Mutations in a nanobody designed against YoeB

The starting design is a 122-residue nanobody (VHH) modeled against a largely helical face of the putative mRNA interferase YoeB from Pseudomonadota, with CDR3 reaching the target's N-terminal strand. All structures and binding effects are computed, and none has been tested experimentally.

Target sequence: MKTRFTKRGAADYQYWQGSNAKIFERIRILIHAIHADPLGGIGKPERLRHYKNPALYSRRIDREHRLVYSMVNDELTIIACRYHYDDV

Starting sequence: DVQLVESGGGLVQAGGSLRLSCAASGFTFDNPVSYWGRQAPGKGREWVSGIGKSKSLRAYASSVKGRFTISRDNAKNTLYLQMNNLKPEDTALYYCARDRDTNSGLELELYWGQGTQVTVSS

The two are predicted to dock like this:
């Protein structure tokens, strides 16, 4: 499975890499779990029903932050990983 | 040359214990994240447990939480999985994996070994 980042996803990811090692490592653990099982597993995965084409999913990083991603043609796209989804 | 070699698998009765090891060569496990996965015959891969650079950051799949413990010995460049109270549904090929950690942070390349078979009889 190939992983890519949107511009926002990359900016969020790099923000955590430079600012909070615990959150950054949690995000990497979640990405590895998505590679193993895109729709199930740790982080309370949820479908974001208001989004289609592509379908969007989230996993919990902590109380304030979510990892938002899509899966199309066996390619994982990281869309955001900072703040709660409804604040995007 | 990067290699990951798993060992410690075998045949064990339900309720038993095994300790898996994953030895790395050609690099060290000082990168931030390593994990164990498994694959049962005819099924997809399952993420089992991960450990961050900080050993306090450990995570487990719900199916193994409380029974399995992940650990790392940096001096031996080895990742471990202690498996207690094994069940027939734990039967699988177990493999360790490590992502390629670069300072760019955007290259997510996974390395994994060939795996070690765990078979749990009832």
């Amino acid at each position: 499975m190939k992983t890519r980042f949107t511009k926002r996803g990359a900016a969020d990811y790099q923000y955590w890499q430079g600012s909070n090692a615990k959150i950054f490592e949690r995000i990497r653990i979640l990405i590895h779990a998505i590679h193993a099982d895109p729709l199930g597993g740790i982080g309370k995965p949820e479908r974001l029903r208001h989004y289609k084409n592509p379908a969007l999913y989230s996993r919990r990083i902590d109380r304030e932050h979510r990892l938002v991603y899509s899966m199309v043609n066996d390619e994982l796209t990281i869309i955001a990983c900072r703040y709660h989804y409804d604040d995007v | 040359d990067v290699q990951l070699v798993e060992s410690g698998g075998g045949l064990v009765q339900a309720g038993g214990s095994l300790r898996l090891s994953c030895a790395a060569s050609g690099f060290t496990f000082d990168n931030p994240v390593s994990y164990w996965g498994r694959q049962a015959p005819g099924k997809g891969r399952e993420w089992v447990s991960g450990i961050g650079k900080s050993k306090s950051l450990r995570a487990y799949a719900s199916s193994v939480k409380g029974r399995f413990t992940i650990s790392r010995d940096n001096a031996k460049n080895t990742l471990y999985l202690q498996m207690n109270n094994l069940k027939p549904e734990d039967t699988a090929l177990y493999y360790c994996a490590r992502d390629r950690d670069t300072n760019s942070g955007l290259e997510l390349e996974l390395y994994w070994g060939q795996g070690t078979q765990v078979t749990v009889s009832s």

Numbering is sequential along each chain, and residues belong to the binder unless labeled as the target's. Val33 and Tyr35 of CDR1 and framework Trp47 gather around target His32, while Leu57 of CDR2 rests on target Glu25 and Ile29. In CDR3, Asp99 pairs with target Arg28, Leu106 and Leu108 meet target Phe5, and Leu110 lies against target His32 and His35. Each step is compared with the parent sequence, the best design so far, which is replaced only where stated.

Step 1. Asp99Asn ranks worse than the parent sequence. Asp99 forms a salt bridge with target Arg28 and a hydrogen bond with target His32, whereas the variant cannot be placed confidently. Asparagine is similar in size but neutral, so the negative charge probably matters.

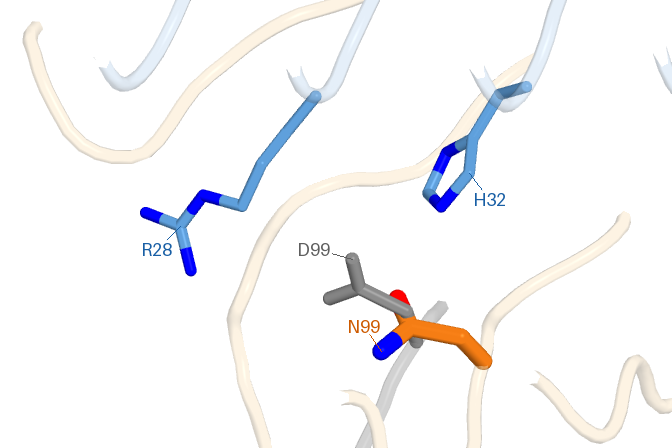
Asp99Asn beside target Arg28 and His32, with the old side chain gray, the new one orange and target residues blue. Each close-up shows one of several predicted models, with close polar atoms joined by dashes; the discussion ignores those that don't recur across predictions.

Step 2. Leu57Asp leaves computed binding about level. Packing against target Glu25 and Ile29 gives way to a carboxylate near the like-charged target Glu25. New contacts elsewhere, including a hydrogen bond from Ser54 to that glutamate, may offset the cost.

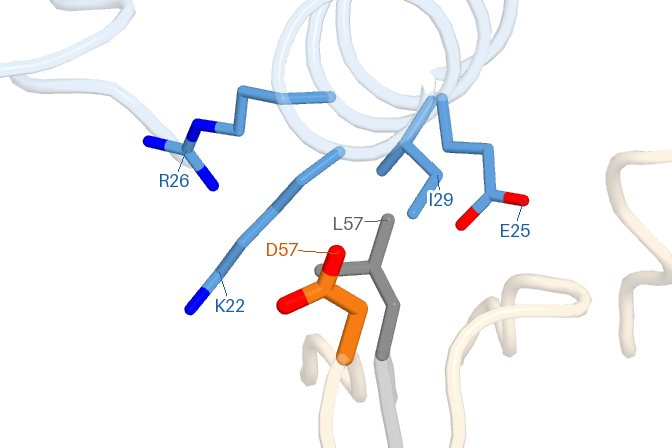
Leu57Asp with target Lys22, Glu25, Arg26 and Ile29.

Step 3. Gly52Lys scores far below the parent sequence. This CDR2 glycine only grazes target Glu25, and with lysine no reliable pose emerges. There may be too little room for a long side chain, or the loop may need glycine's flexibility.

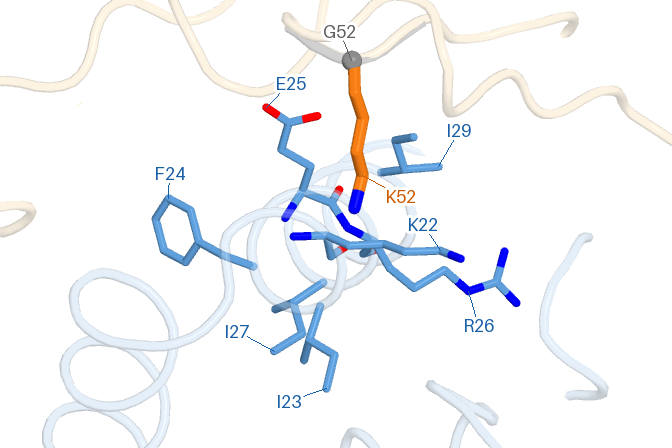
Gly52Lys laid onto the earlier design's pose, near target Lys22, Glu25, Arg26 and Ile29.

Step 4. Gly105Met ranks about the same. The CDR3 glycine lies at the fringe of target Tyr13 and Gln17, and methionine finds no lasting contact, so its added hydrophobic surface apparently goes unused.

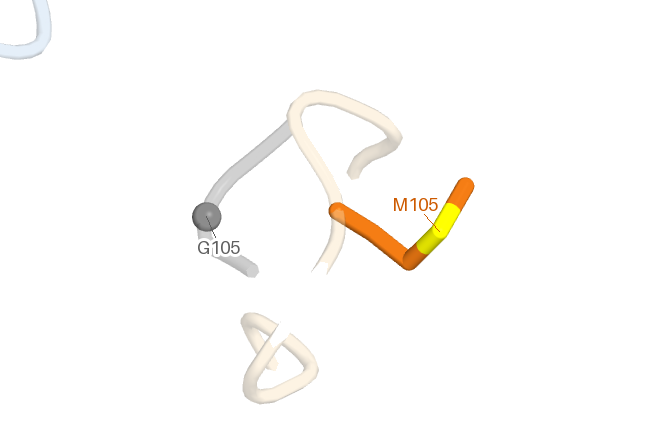
Gly105Met, with the old binder laid onto the new pose.

Step 5. Leu57Phe is computed to be roughly neutral. The ring retains leucine's contacts with target Glu25 and Ile29 and reaches target Arg26, while Trp47 loses target His32. Extra bulk here brings no evident net benefit.

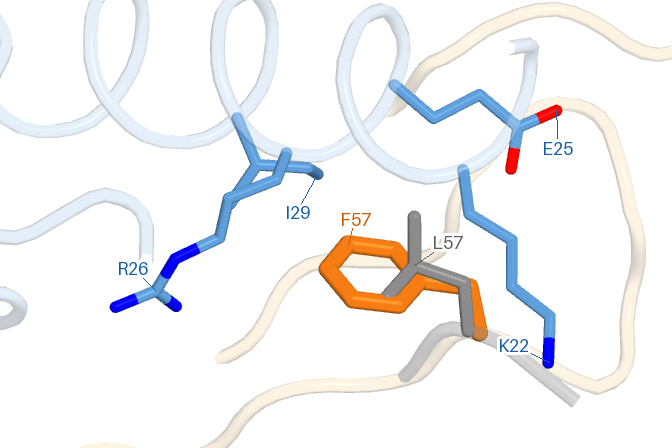
Leu57Phe with target Lys22, Glu25, Arg26 and Ile29.

Step 6. Lys53Ala outperforms the parent sequence in silico and is carried forward. Either residue hydrogen-bonds to target Glu25 through the CDR2 backbone, which requires no long side chain. New hydrogen bonds join Ser54 to target Glu25 and Asp101 to target Gln17, suggesting that the loops settle better with alanine.

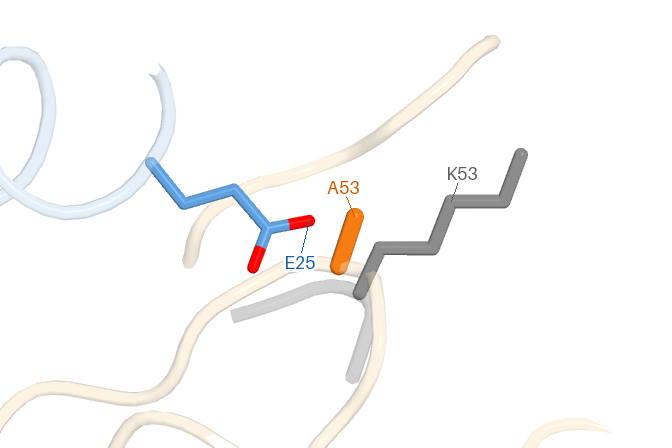
Lys53Ala beside target Glu25.

Step 7. With Asp101Gln, computed binding goes up, and the mutation is kept. This CDR3 residue switches its hydrogen bond from target Gln17 to target Tyr13. Leu108 and Leu110 gain backbone-to-backbone hydrogen bonds with target Thr3 and Met1, respectively, and Glu109 meets target Lys2. The longer, neutral side chain may help CDR3 align with the target's N-terminal strand.

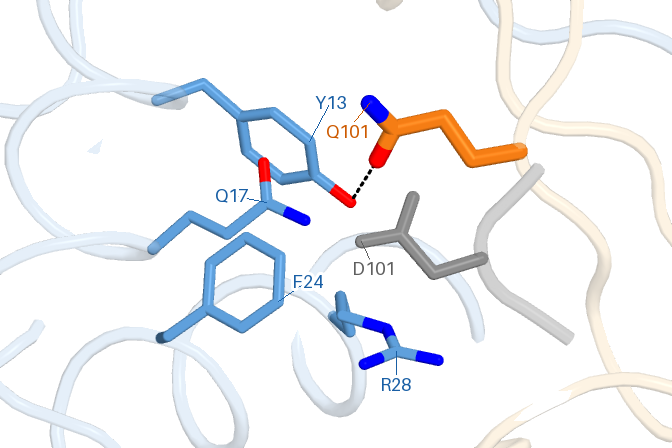
Asp101Gln among target Tyr13, Gln17, Phe24 and Arg28.

Step 8. Pro32Tyr ranks far worse. The CDR1 proline only brushes target Arg28, and tyrosine finds no stable partner. Despite some gains elsewhere, neighboring Val33 loses target Arg28 and His32, so proline's rigidity may hold this loop in position.

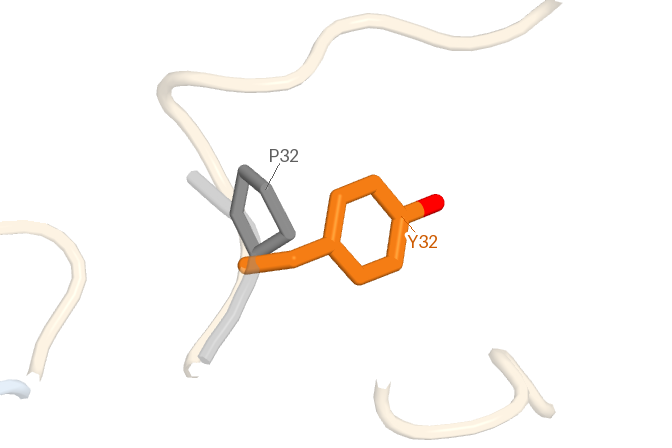
Pro32Tyr, with the old binder laid onto the new pose.

Step 9. Leu110Gln underperforms in silico. Glutamine still touches target His35 but loses the packing against target His32 and the backbone hydrogen bond with target Met1. A nonpolar side chain seems better suited to covering these histidine rings.

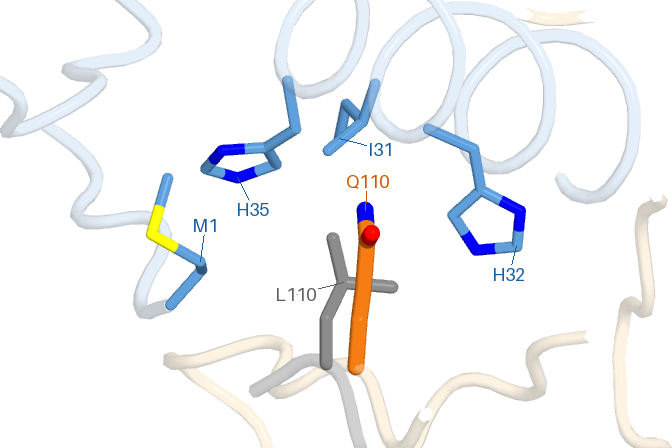
Leu110Gln with target Met1, Ile31, His32 and His35.

Step 10. Ala59Phe is computed to be unfavorable. The CDR2 alanine scarcely reaches target Ile29 and Ile42. Phenylalanine settles against target Arg26 and Ile29, but Leu57 loses those same partners and meets target Lys22 instead. The ring appears to displace a neighbor from surface that is already covered.

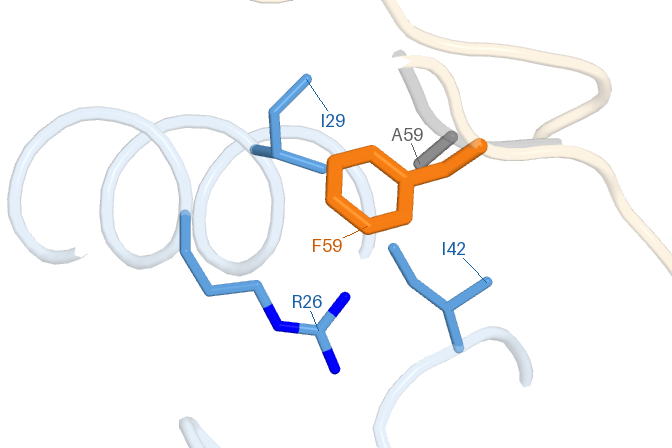
Ala59Phe near target Arg26, Ile29 and Ile42.

Step 11. Leu57Tyr+Leu106Pro scores below the parent sequence. Tyr57 trades packing against target Glu25 for a hydrogen bond to target Arg26. Pro106 contacts target Phe5, Ala10, Tyr13 and Gln14, but backbone hydrogen bonds vanish between position 106 and target Phe5 and between Leu108 and target Thr3. Proline, lacking an amide hydrogen, may disturb strand pairing, although neither mutation is tested alone.

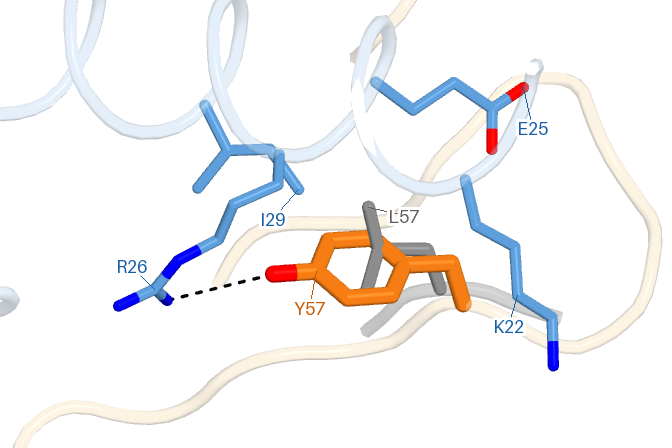
Leu57Tyr with target Lys22, Glu25, Arg26 and Ile29.

Step 12. With Asn31Glu+Val33Ser, computed binding goes down. Position 31 loses its backbone hydrogen bond to target Arg28. Val33 fits against target Glu25, Arg28, Ile29 and His32, whereas the smaller, polar serine makes only glancing contact. Either CDR1 change could be responsible.

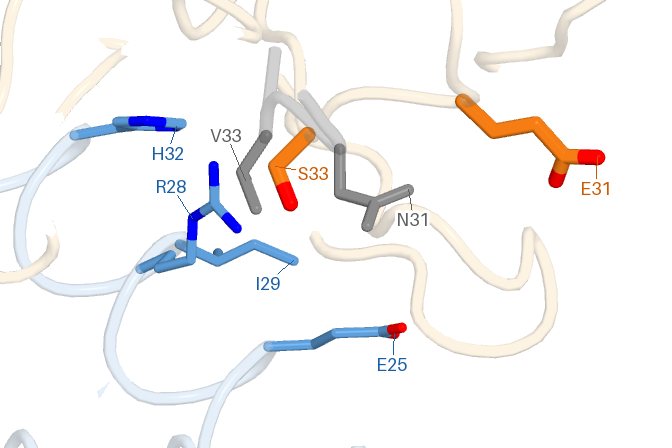
Asn31Glu+Val33Ser near target Glu25, Arg28, Ile29 and His32.

Step 13. Leu108Val ranks worse. Valine touches target Thr3 and Ile31 but no longer reaches target Phe5, and the backbone bonds from positions 108 and 110 to target Thr3 and Met1 disappear. Leucine's extra length probably helps seat this stretch of CDR3.

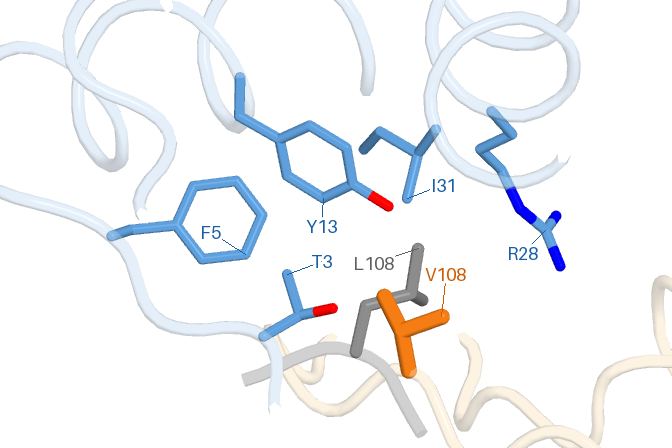
Leu108Val among target Thr3, Phe5, Tyr13, Arg28 and Ile31.

Step 14. Leu106Asp underperforms the parent sequence in silico. The backbone hydrogen bond with target Phe5 is lost, and aspartate hardly engages that residue. A charged group is costly to strip of water and likely fits poorly beside this largely nonpolar patch.

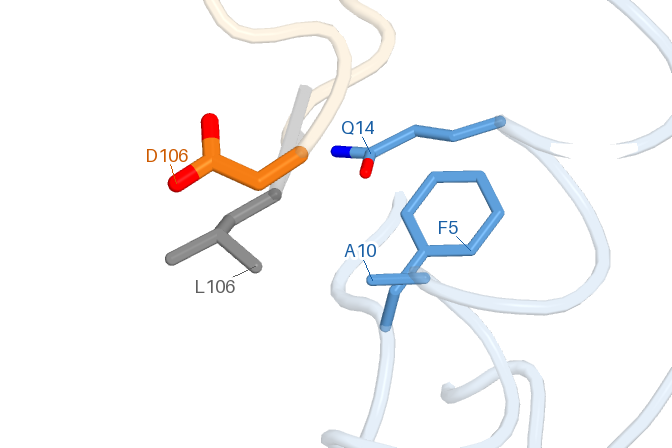
Leu106Asp with target Phe5, Ala10 and Gln14.

Step 15. Ser54Asp+Lys55Gly scores above the parent sequence, and both mutations are retained. Position 54 exchanges hydrogen bonds to target Glu25 for a salt bridge with target Lys22, while position 55 has no persistent contact before or after. The pose shifts: Ser56 hydrogen-bonds to target Lys22, Tyr35 meets target Ile29 and Leu106 rests on target Phe5, though Val33 loses target Arg28 and His32 and Asp99 loses its bond to target His32. The new charge pair plausibly helps, but its contribution cannot be separated from the glycine's.

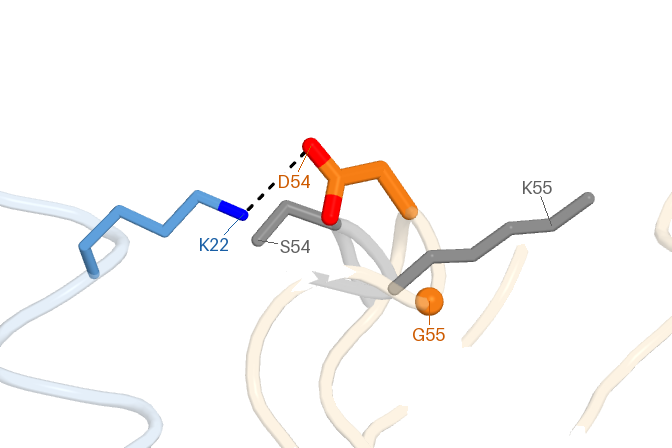
Ser54Asp+Lys55Gly near target Lys22, with the old binder laid onto the new pose.

Step 16. Leu57Tyr+Leu106Gly is computed to be unfavorable. Tyr57 again hydrogen-bonds to target Arg26, while glycine gives up leucine's packing against target Phe5, Ala10, Tyr13 and Gln14. The pose moves, separating Asp54 and Ser56 from target Lys22 and bringing Asp54 near the like-charged target Glu25. Losing Leu106 is a plausible cause, given step 14, but the tyrosine may contribute.

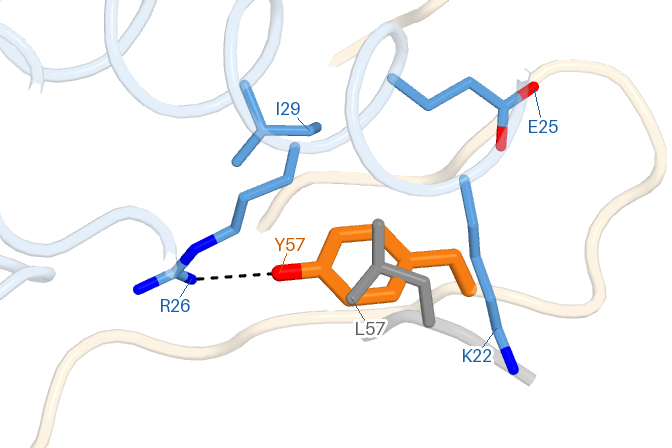
Leu57Tyr beside target Lys22, Glu25, Arg26 and Ile29.

Step 17. Ser104Asp ranks level with the parent sequence and is not adopted. The CDR3 serine skims target Gln17, whereas aspartate makes a backbone hydrogen bond to target Gln14. The added charge finds no salt-bridge partner, which may explain the unchanged rank.

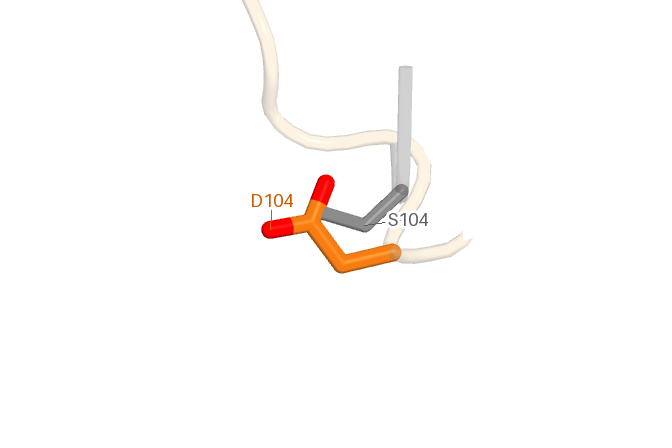
Close-up of Ser104Asp.

The best design overall comes from step 15 and carries Lys53Ala+Ser54Asp+Lys55Gly+Asp101Gln. It ranks far better than the starting design, and its interface is predicted with moderate confidence.

Final sequence: DVQLVESGGGLVQAGGSLRLSCAASGFTFDNPVSYWGRQAPGKGREWVSGIGADGSLRAYASSVKGRFTISRDNAKNTLYLQMNNLKPEDTALYYCARDRQTNSGLELELYWGQGTQVTVSS

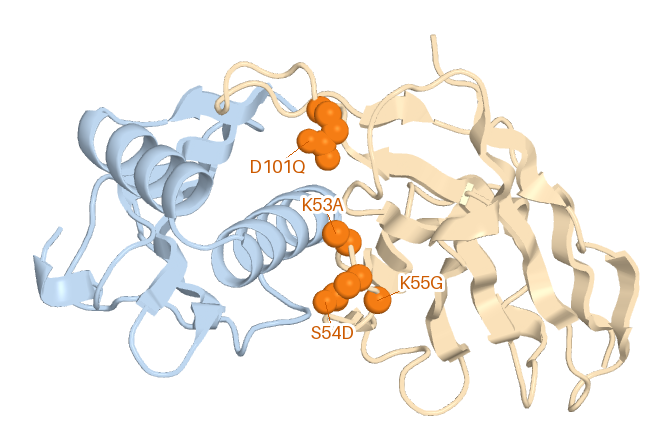
The final complex, with the target pale blue, the binder pale orange and side chains that differ from the start as orange spheres.

Against this target, the predictions favor nonpolar packing supported by well-placed acidic residues. Leucine is preferred over the alternatives tried at 106 and 108, around target Phe5, and at 110, against target His32. Val33, Tyr35 and Trp47 cover target Ile29 and its surroundings, although the two aromatic residues are never varied. Aspartate at 99 complements target Arg28, and aspartate at 54, introduced together with Gly55, complements target Lys22. The models also prefer a small alanine to lysine at 53 and a neutral glutamine to aspartate at 101, while positions 57, 104 and 105 tolerate the single mutations tried. They disfavor neutralizing Asp99, making the CDR3 leucines shorter or polar, and placing bulky side chains at Pro32, Gly52 or Ala59, residues that appear to matter despite making little direct contact.